Client: The site on this bacterial DUF3574 domain-containing protein mixes aromatic and aliphatic side chains on its strands with polar, often acidic, loops. How does a helical minibinder cover the greasy parts while accommodating the polar ones?

The target sequence is: MREYDLYVPLTYNDGTPIEPEKLGRLKDRLLDAFGGLTFFPQRSEGHWKVGDVAFRDEIVILRVLTADQARARRFFRSLKEELKRELRQEEILIVEKKAQVI

The starting binder, 86 residues long, is: SLYSFLKSIFSEEEISSIIEALSKKEGSPEQLYQALEAVRKKFAGNPNRSEIRFNAIAVILIYLSSSDDDDDDDFDLERIRRKLSS

Modelled complex:
């Protein structure tokens, strides 16, 4: 079983907010491809948090679990290149981790 | 220095929050430092502060989200460092 964490910025590099419908379509694509996702909107009392670090509205995390590593790697390699163009980023971070099923 | 880099892209309030979170996480942050150095090098001379911040934040969040009992998380940070260095 593999976990894939996709890190998505909420603004373009000039500070302009990314259109919310782009994030919605991205969530839909992940749901369609893998049957489920976990979304980490990083909100707490007007700030985005992961652990104890507070950041203003800059990043969200979309998490997918799958047993089909080959399909997932193909999907995320293609998605990474699409997101670089669509979100105007030089790099889009996608982290693959081993996940034990308990 | 890496601290000077962080000061150039984060506010003092953000840096204080990062330092506090790092002080609570056990273990050596060597892989985090290497990944942040890769961000600095990848974007050296790049005027786009928002893109530099995004990548630094992502690296910090990956490190802070890593499991305490899983050495594979250290390997994942090394993969990110290599990716940013290419």
């Amino acid at each position: 079983m593999r976990e894939y964490d996709l890190y998505v910025p909420l603004t373009y590099n000039d500070g302009t907010p990314i259109e919310p419908e782009k994030l919605g379509r991205l969530k839909d694509r992940l749901l369609d491809a893998f049957g489920g996702l976990t979304f980490f909107p990083q909100r707490s009392e007007g700030h985005w948090k992961v652990g104890d670090v507070a950041f203003r509205d800059e990043i969200v995390i979309l998490r997918v679990l799958t047993a089909d590593q080959a399909r997932a790697r193909r999907f995320f390699r293609s998605l990474k290149e699409e997101l670089k163009r669509e979100l105007r980023q030089e790099e889009i971070l996608i982290v693959e981790k081993k996940a034990q099923v308990i | 220095s890496l601290y000077s880099f962080l000061k150039s892209i984060f506010s003092e309030e953000e840096i204080s929050s990062i330092i506090e979170a790092l002080s609570k996480k056990e273990g050596s942050p060597e892989q985090l430092y290497q990944a942040l150095e890769a961000v600095r090098k990848k974007f050296a001379g790049n005027p786009n502060r928002s893109e530099i911040r995004f990548n630094a934040i992502a690296v910090i969040l990956i490190y802070l989200s890593s499991s305490d009992d899983d050495d594979d998380d250290d390997f994942d940070l090394e993969r990110i460092r290599r990716k940013l260095s290419s």

Consultant: We can judge each trial against the reference, meaning the best design so far. All structures and binding effects here are computed estimates, with no experimental test behind them.

Client: Take p.Glu14His + p.Ala58Ser + p.Ile80Ala, in binder helices 2, 4 and 5.

Consultant: The combination is predicted to weaken binding. In the reference, Glu14 lies near the target's like-charged Glu58, while Ala58 and Ile80 rest against its Tyr7 and Val95. The variant has no reliable pose, so lost nonpolar contact is only a possible cause.

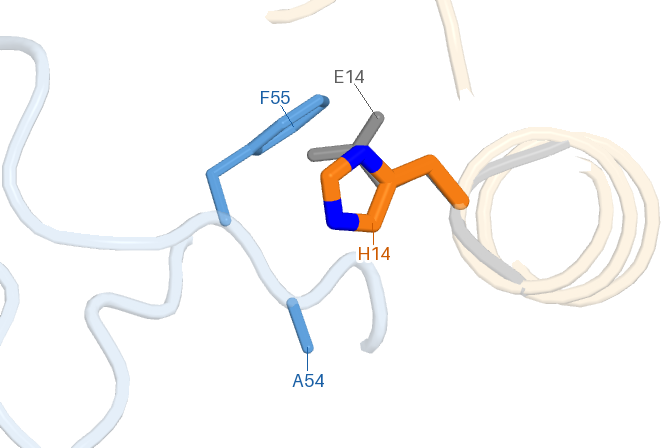
Binder change p.Glu14His, overlaid on the earlier pose near target Ala54 and Phe55, with the old side chain gray, the new one orange and target residues blue. These views use one predicted model apiece and draw its polar contacts as dashes; some don't hold up in repeat predictions, and the text doesn't count them.

Client: What about p.Leu61His, in helix 4?

Consultant: It is predicted to strengthen binding greatly. Leucine leans on target Phe55, whereas histidine hydrogen-bonds to target Tyr7 and nestles against that ring, Trp48 and Ile61. A flat ring with polar nitrogens probably suits this aromatic patch by offering both kinds of contact. Binder Lys42 also gains a salt bridge to target Glu91, though binder Ser50 loses a hydrogen bond. This becomes the reference.

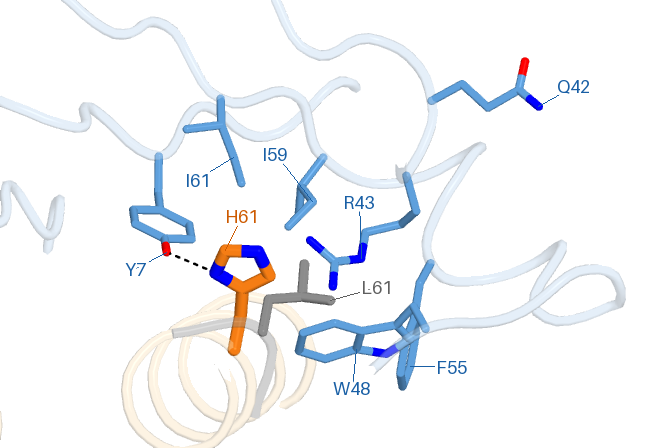
Change p.Leu61His among target Tyr7, Trp48, Phe55 and Ile61.

Client: And p.His61Ile + p.Leu64Thr, in the same helix?

Consultant: That pair is predicted to be damaging. Isoleucine still touches target Tyr7 but cannot hydrogen-bond to it, and contact with target Trp48 and Ile61 disappears. Binder position 64 makes no lasting contact either way, so losing histidine is the likelier cause.

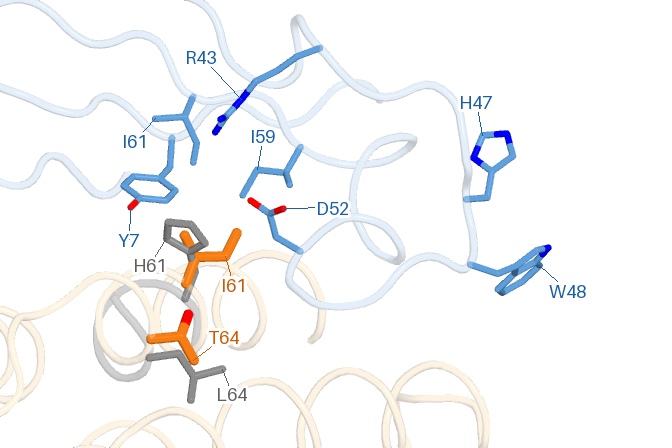
Changes p.His61Ile + p.Leu64Thr, with target Tyr7, Trp48 and Ile61.

Client: How does p.Asn46Ser + p.Lys83Gln fare, in a loop and helix 5?

Consultant: Together they are predicted to be advantageous, and both carry forward. Asn46 only grazes target Glu90, and serine has no steady partner. Lys83 only grazes target Glu91, but glutamine hydrogen-bonds to target Lys80 and the backbone of Ile94. A neutral amide plausibly sits better beside a lysine than another positive charge does, although neither change appears alone.

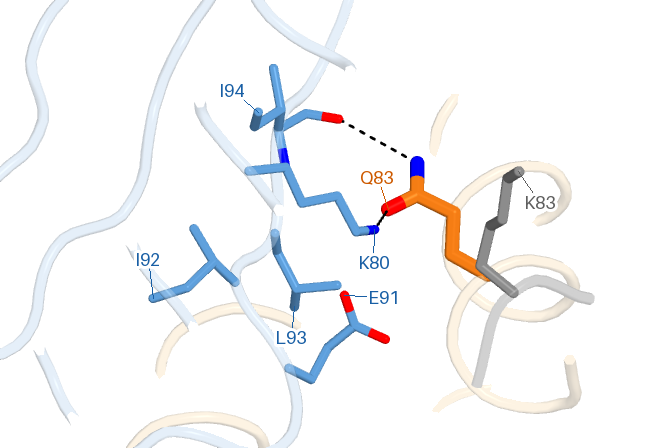
Change p.Lys83Gln beside target Lys80, Glu91 and Ile94.

Client: What of p.Asn48Asp + p.Phe54Tyr + p.Ile62His, in that loop and helix 4?

Consultant: They are predicted to weaken binding sharply. Position 48 stays against target Asn13. Tyrosine keeps phenylalanine's nonpolar contacts and adds hydrogen bonds to the target backbone at Tyr7 and Leu93. However, His62 retains only target Val95, losing Tyr7, and binder Gln83 trades its hydrogen bonds for others. The new bonds may not repay the cost of burying polar groups.

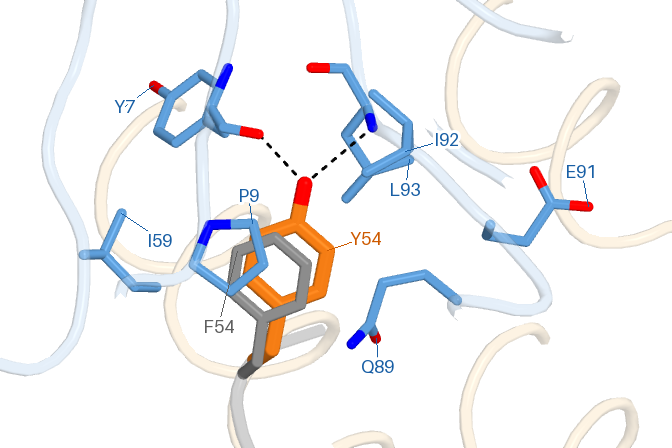
Change p.Phe54Tyr with target Tyr7, Pro9, Ile59 and Leu93.

Client: Consider p.Glu51Gln + p.Asp73Lys, in helix 4 and a later loop.

Consultant: Binding is predicted to weaken. Glutamine preserves Glu51's hydrogen bonds to target Asn13 and the Glu90 backbone, but loses the one to the Glu91 backbone, along with contact with Gln89. Lys73 gives up aspartate's bond to the target's Lys98 backbone. Backbone NH groups welcome carboxylates, so either substitution could be responsible.

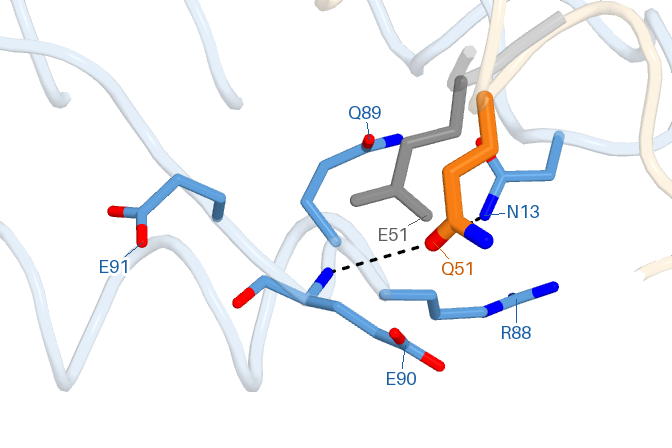
Change p.Glu51Gln near target Asn13, Gln89, Glu90 and Glu91.

Client: And p.Asp72Asn + p.Ile80Tyr?

Consultant: These are predicted to be severely damaging. In the reference, loop residue Asp72 just brushes target Lys98, and Ile80 now lies against target Leu93. Tyrosine may be a poor fit there, but without a dependable pose that remains a guess.

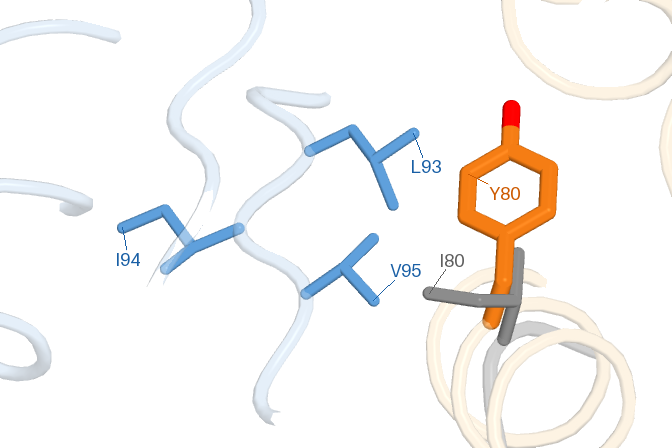
Change p.Ile80Tyr beside target Leu93, Ile94 and Val95.

Client: What happens with p.Ala21Lys + p.Ile80Leu, in helices 2 and 5?

Consultant: This pairing is predicted to weaken binding. Position 21 merely swaps a glancing contact with target Val50 for one with Asp52. Leucine still meets target Leu93, yet binder Gln83 loses both hydrogen bonds. Perhaps the different branching shifts helix 5.

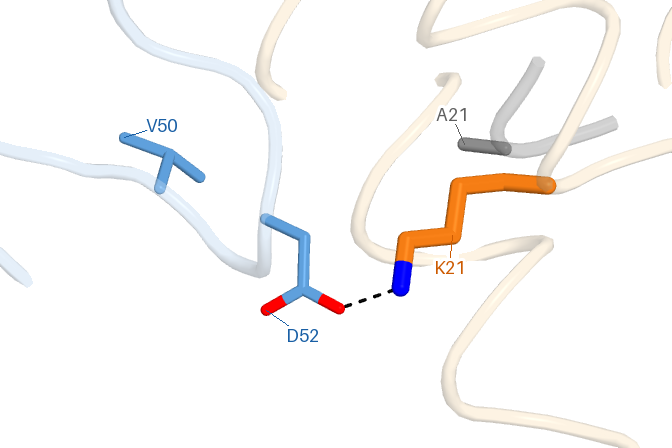
Change p.Ala21Lys near target Val50 and Asp52.

Client: And p.Ile80Glu by itself?

Consultant: It is predicted to weaken binding substantially. Glutamate abandons target Leu93, as does binder Leu84, and Gln83's hydrogen bonds vanish. A carboxylate seems ill-suited to this nonpolar strand surface, and the disruption spreads along helix 5.

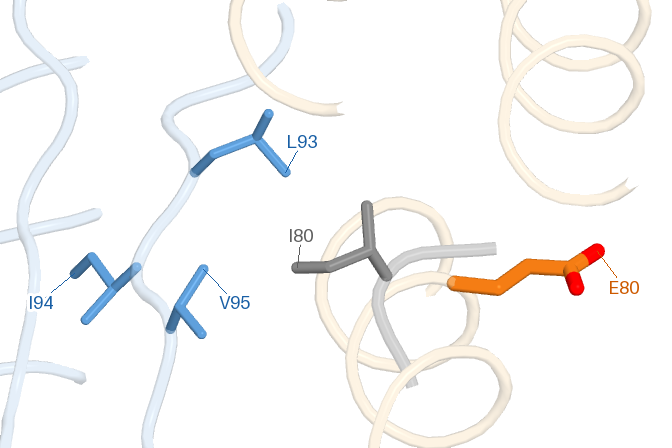
Change p.Ile80Glu with target Leu93, Ile94 and Val95.

Client: How about p.Phe43Ile + p.Asn55Asp + p.Ser65Pro, in helices 3 and 4?

Consultant: The set is predicted to be highly damaging. In the reference, Phe43 rests on target Glu90, Asn55 skims target Glu91 and Leu93, and Ser65 skims target Lys97. No trustworthy pose emerges for the variant. Proline could distort helix 4, and aspartate could repel the target's glutamates, but the causes cannot be separated.

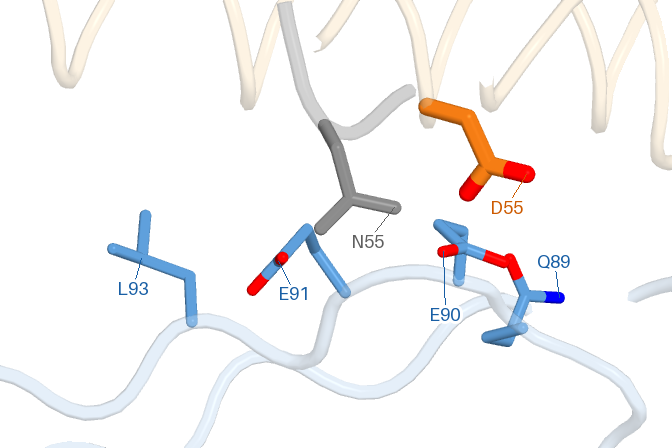
Change p.Asn55Asp near target Glu90, Glu91 and Leu93.

Client: What does p.Glu51Asp do?

Consultant: It is predicted to weaken binding. Aspartate keeps the charge but loses the hydrogen bond to the target's Glu91 backbone, sits near like-charged Glu90, and now bonds to target Asn13 through its own backbone. Binder Ser46 and Asn48 gain bonds to Glu90, while Gln83 loses its bond to target Lys80. Glutamate's extra reach appears to matter.

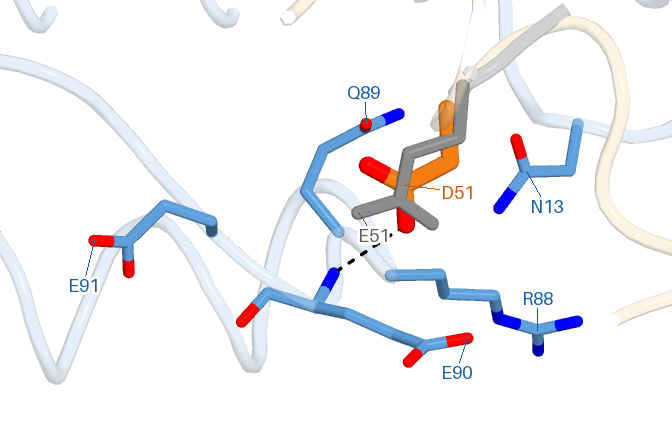
Change p.Glu51Asp beside target Asn13, Glu90 and Glu91.

Client: Take p.Ile18Phe + p.Arg53Asp + p.Ile80Arg, in helices 2, 4 and 5.

Consultant: They are predicted to weaken binding markedly. Ile18 only lightly touches target Val50, but Arg53 forms a salt bridge with target Glu58, and Ile80 covers target Leu93. Reversing one charge and putting another against a nonpolar surface could both hurt, though the variant's pose is too uncertain to tell.

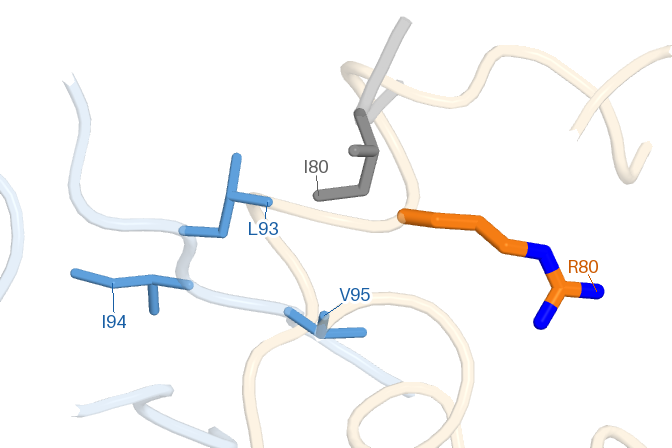
Change p.Ile80Arg, overlaid on the earlier pose, with target Leu93, Ile94 and Val95.

Client: And p.Phe54Leu + p.Asn55Gln + p.Arg79Lys, in helices 4 and 5?

Consultant: Those are predicted to be damaging. Leucine keeps target Pro9 and Ile59 and picks up Glu58, but leaves Tyr7 and Val8. Lys79 lacks arginine's salt bridge to target Glu96. Gln55 gains contact with target Glu91 and Leu93, including a hydrogen bond to the Glu91 backbone, which apparently does not offset the losses.

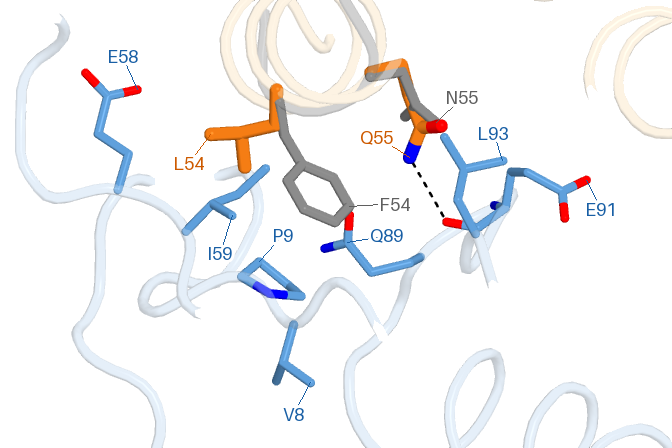
Changes p.Phe54Leu + p.Asn55Gln among target Val8, Pro9, Ile59, Glu91 and Leu93.

Client: What about p.Ser50Ala + p.Asn55Ile + p.Arg79Ser, in those same helices?

Consultant: This combination is predicted to strengthen binding and becomes the reference. Isoleucine settles against target Glu91 and Leu93, which asparagine scarcely reaches. Alanine stays against target Asn13 without serine's hydrogen bond. Ser79 sheds both the salt bridge to target Glu96 and an unfavorable approach to target Arg73. Nonpolar coverage by Ile55 may help, especially as binder Ile80 and Leu84 leave Leu93, but no single change can take the credit.

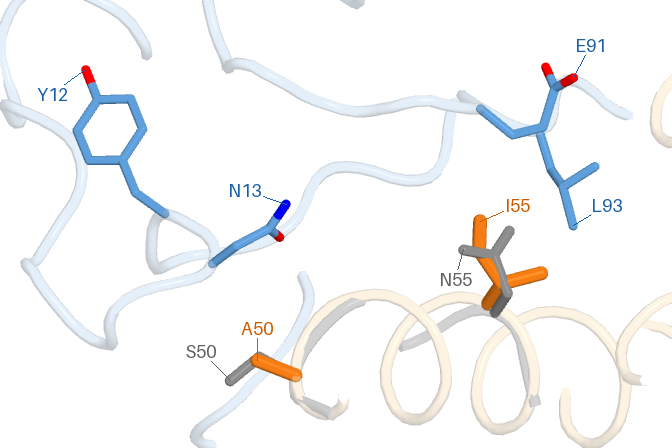
Changes p.Ser50Ala + p.Asn55Ile with target Asn13, Glu91 and Leu93.

Client: How does p.Lys24Arg + p.Phe54Leu fare, in helices 2 and 4?

Consultant: It is predicted to be very damaging. Arginine fails to keep lysine's salt bridge to target Asp52. Leucine touches only target Pro9 and Glu58, losing Tyr7, Val8 and Ile59, and binder Ile57 also leaves Ile59. The smaller side chain probably underfills the space, though the lost salt bridge may contribute.

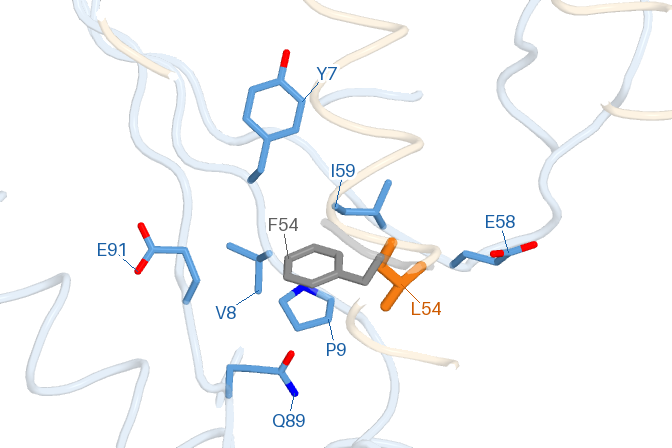
Change p.Phe54Leu among target Tyr7, Val8, Pro9, Glu58 and Ile59.

Client: And p.Ala50Glu?

Consultant: That change is predicted to weaken binding. Alanine's contact with target Asn13 gives way to a carboxylate near target Asp57, and binder Ile55 loses touch with target Glu91. Repulsion plausibly outweighs the hydrogen bonds that binder Ser46 and Asn48 gain to target Glu90.

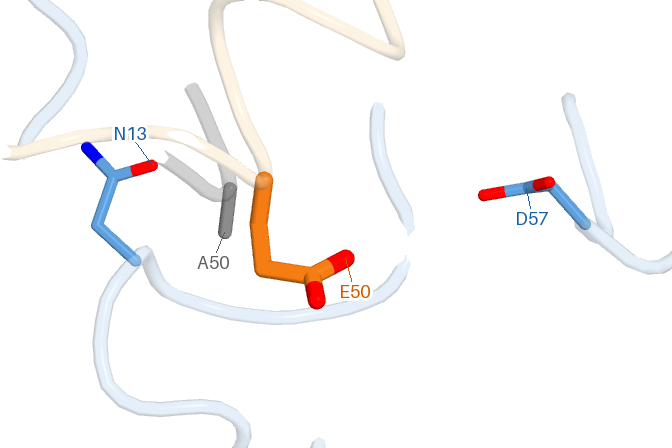
Change p.Ala50Glu beside target Asn13 and Asp57.

Client: What of p.Arg53Leu + p.Phe54Tyr + p.Leu84Arg, in helices 4 and 5?

Consultant: They are predicted to weaken binding drastically. Leucine cannot replace Arg53's salt bridge to target Glu58, tyrosine adds a hydroxyl to Phe54's snugly surrounded ring, and arginine replaces a leucine that hardly reaches target Glu91. With no credible pose, the individual effects remain unknown.

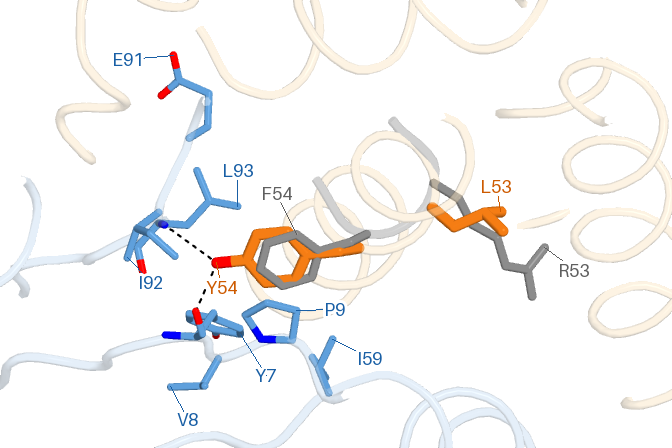
Changes p.Arg53Leu + p.Phe54Tyr with target Tyr7, Val8, Pro9 and Ile59.

Client: Which design comes out best overall?

Consultant: The one carrying p.Asn46Ser + p.Ser50Ala + p.Asn55Ile + p.Leu61His + p.Arg79Ser + p.Lys83Gln. It is predicted to bind far more strongly than the start, with a confidently modeled interface.

Its sequence is: SLYSFLKSIFSEEEISSIIEALSKKEGSPEQLYQALEAVRKKFAGSPNRAEIRFIAIAVIHIYLSSSDDDDDDDFDLESIRRQLSS

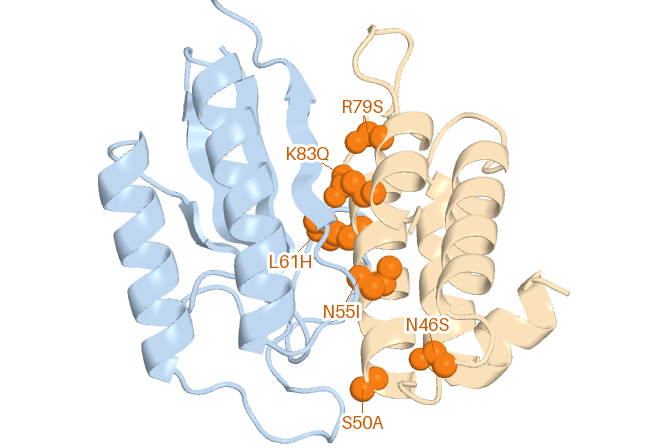
The final complex, with the target pale blue, the binder pale orange and side chains differing from the start as orange spheres.

Client: So what does this target want from a binder?

Consultant: The predictions favor an interface built around helix 4. The clearest preference is histidine at 61, hydrogen-bonding to target Tyr7 beside Trp48. They also favor phenylalanine at 54 over the target's Tyr7, Val8, Pro9 and Ile59, with aliphatic neighbors at binder positions 55, 57 and 62, although that evidence comes from combined changes or retained contacts.

Around this core, they favor Glu51 reaching the target's Glu90 and Glu91 backbone, a small neutral residue at 50, and Gln83 beside target Lys80. Binder Lys24, Lys42 and Arg53 pair with target Asp52, Glu91 and Glu58, respectively.

They argue against glutamate at binder positions 50 and 80 and against shortening Glu51. More tentatively, they favor keeping Ile80, and avoiding leucine or tyrosine at 54 and proline within helix 4.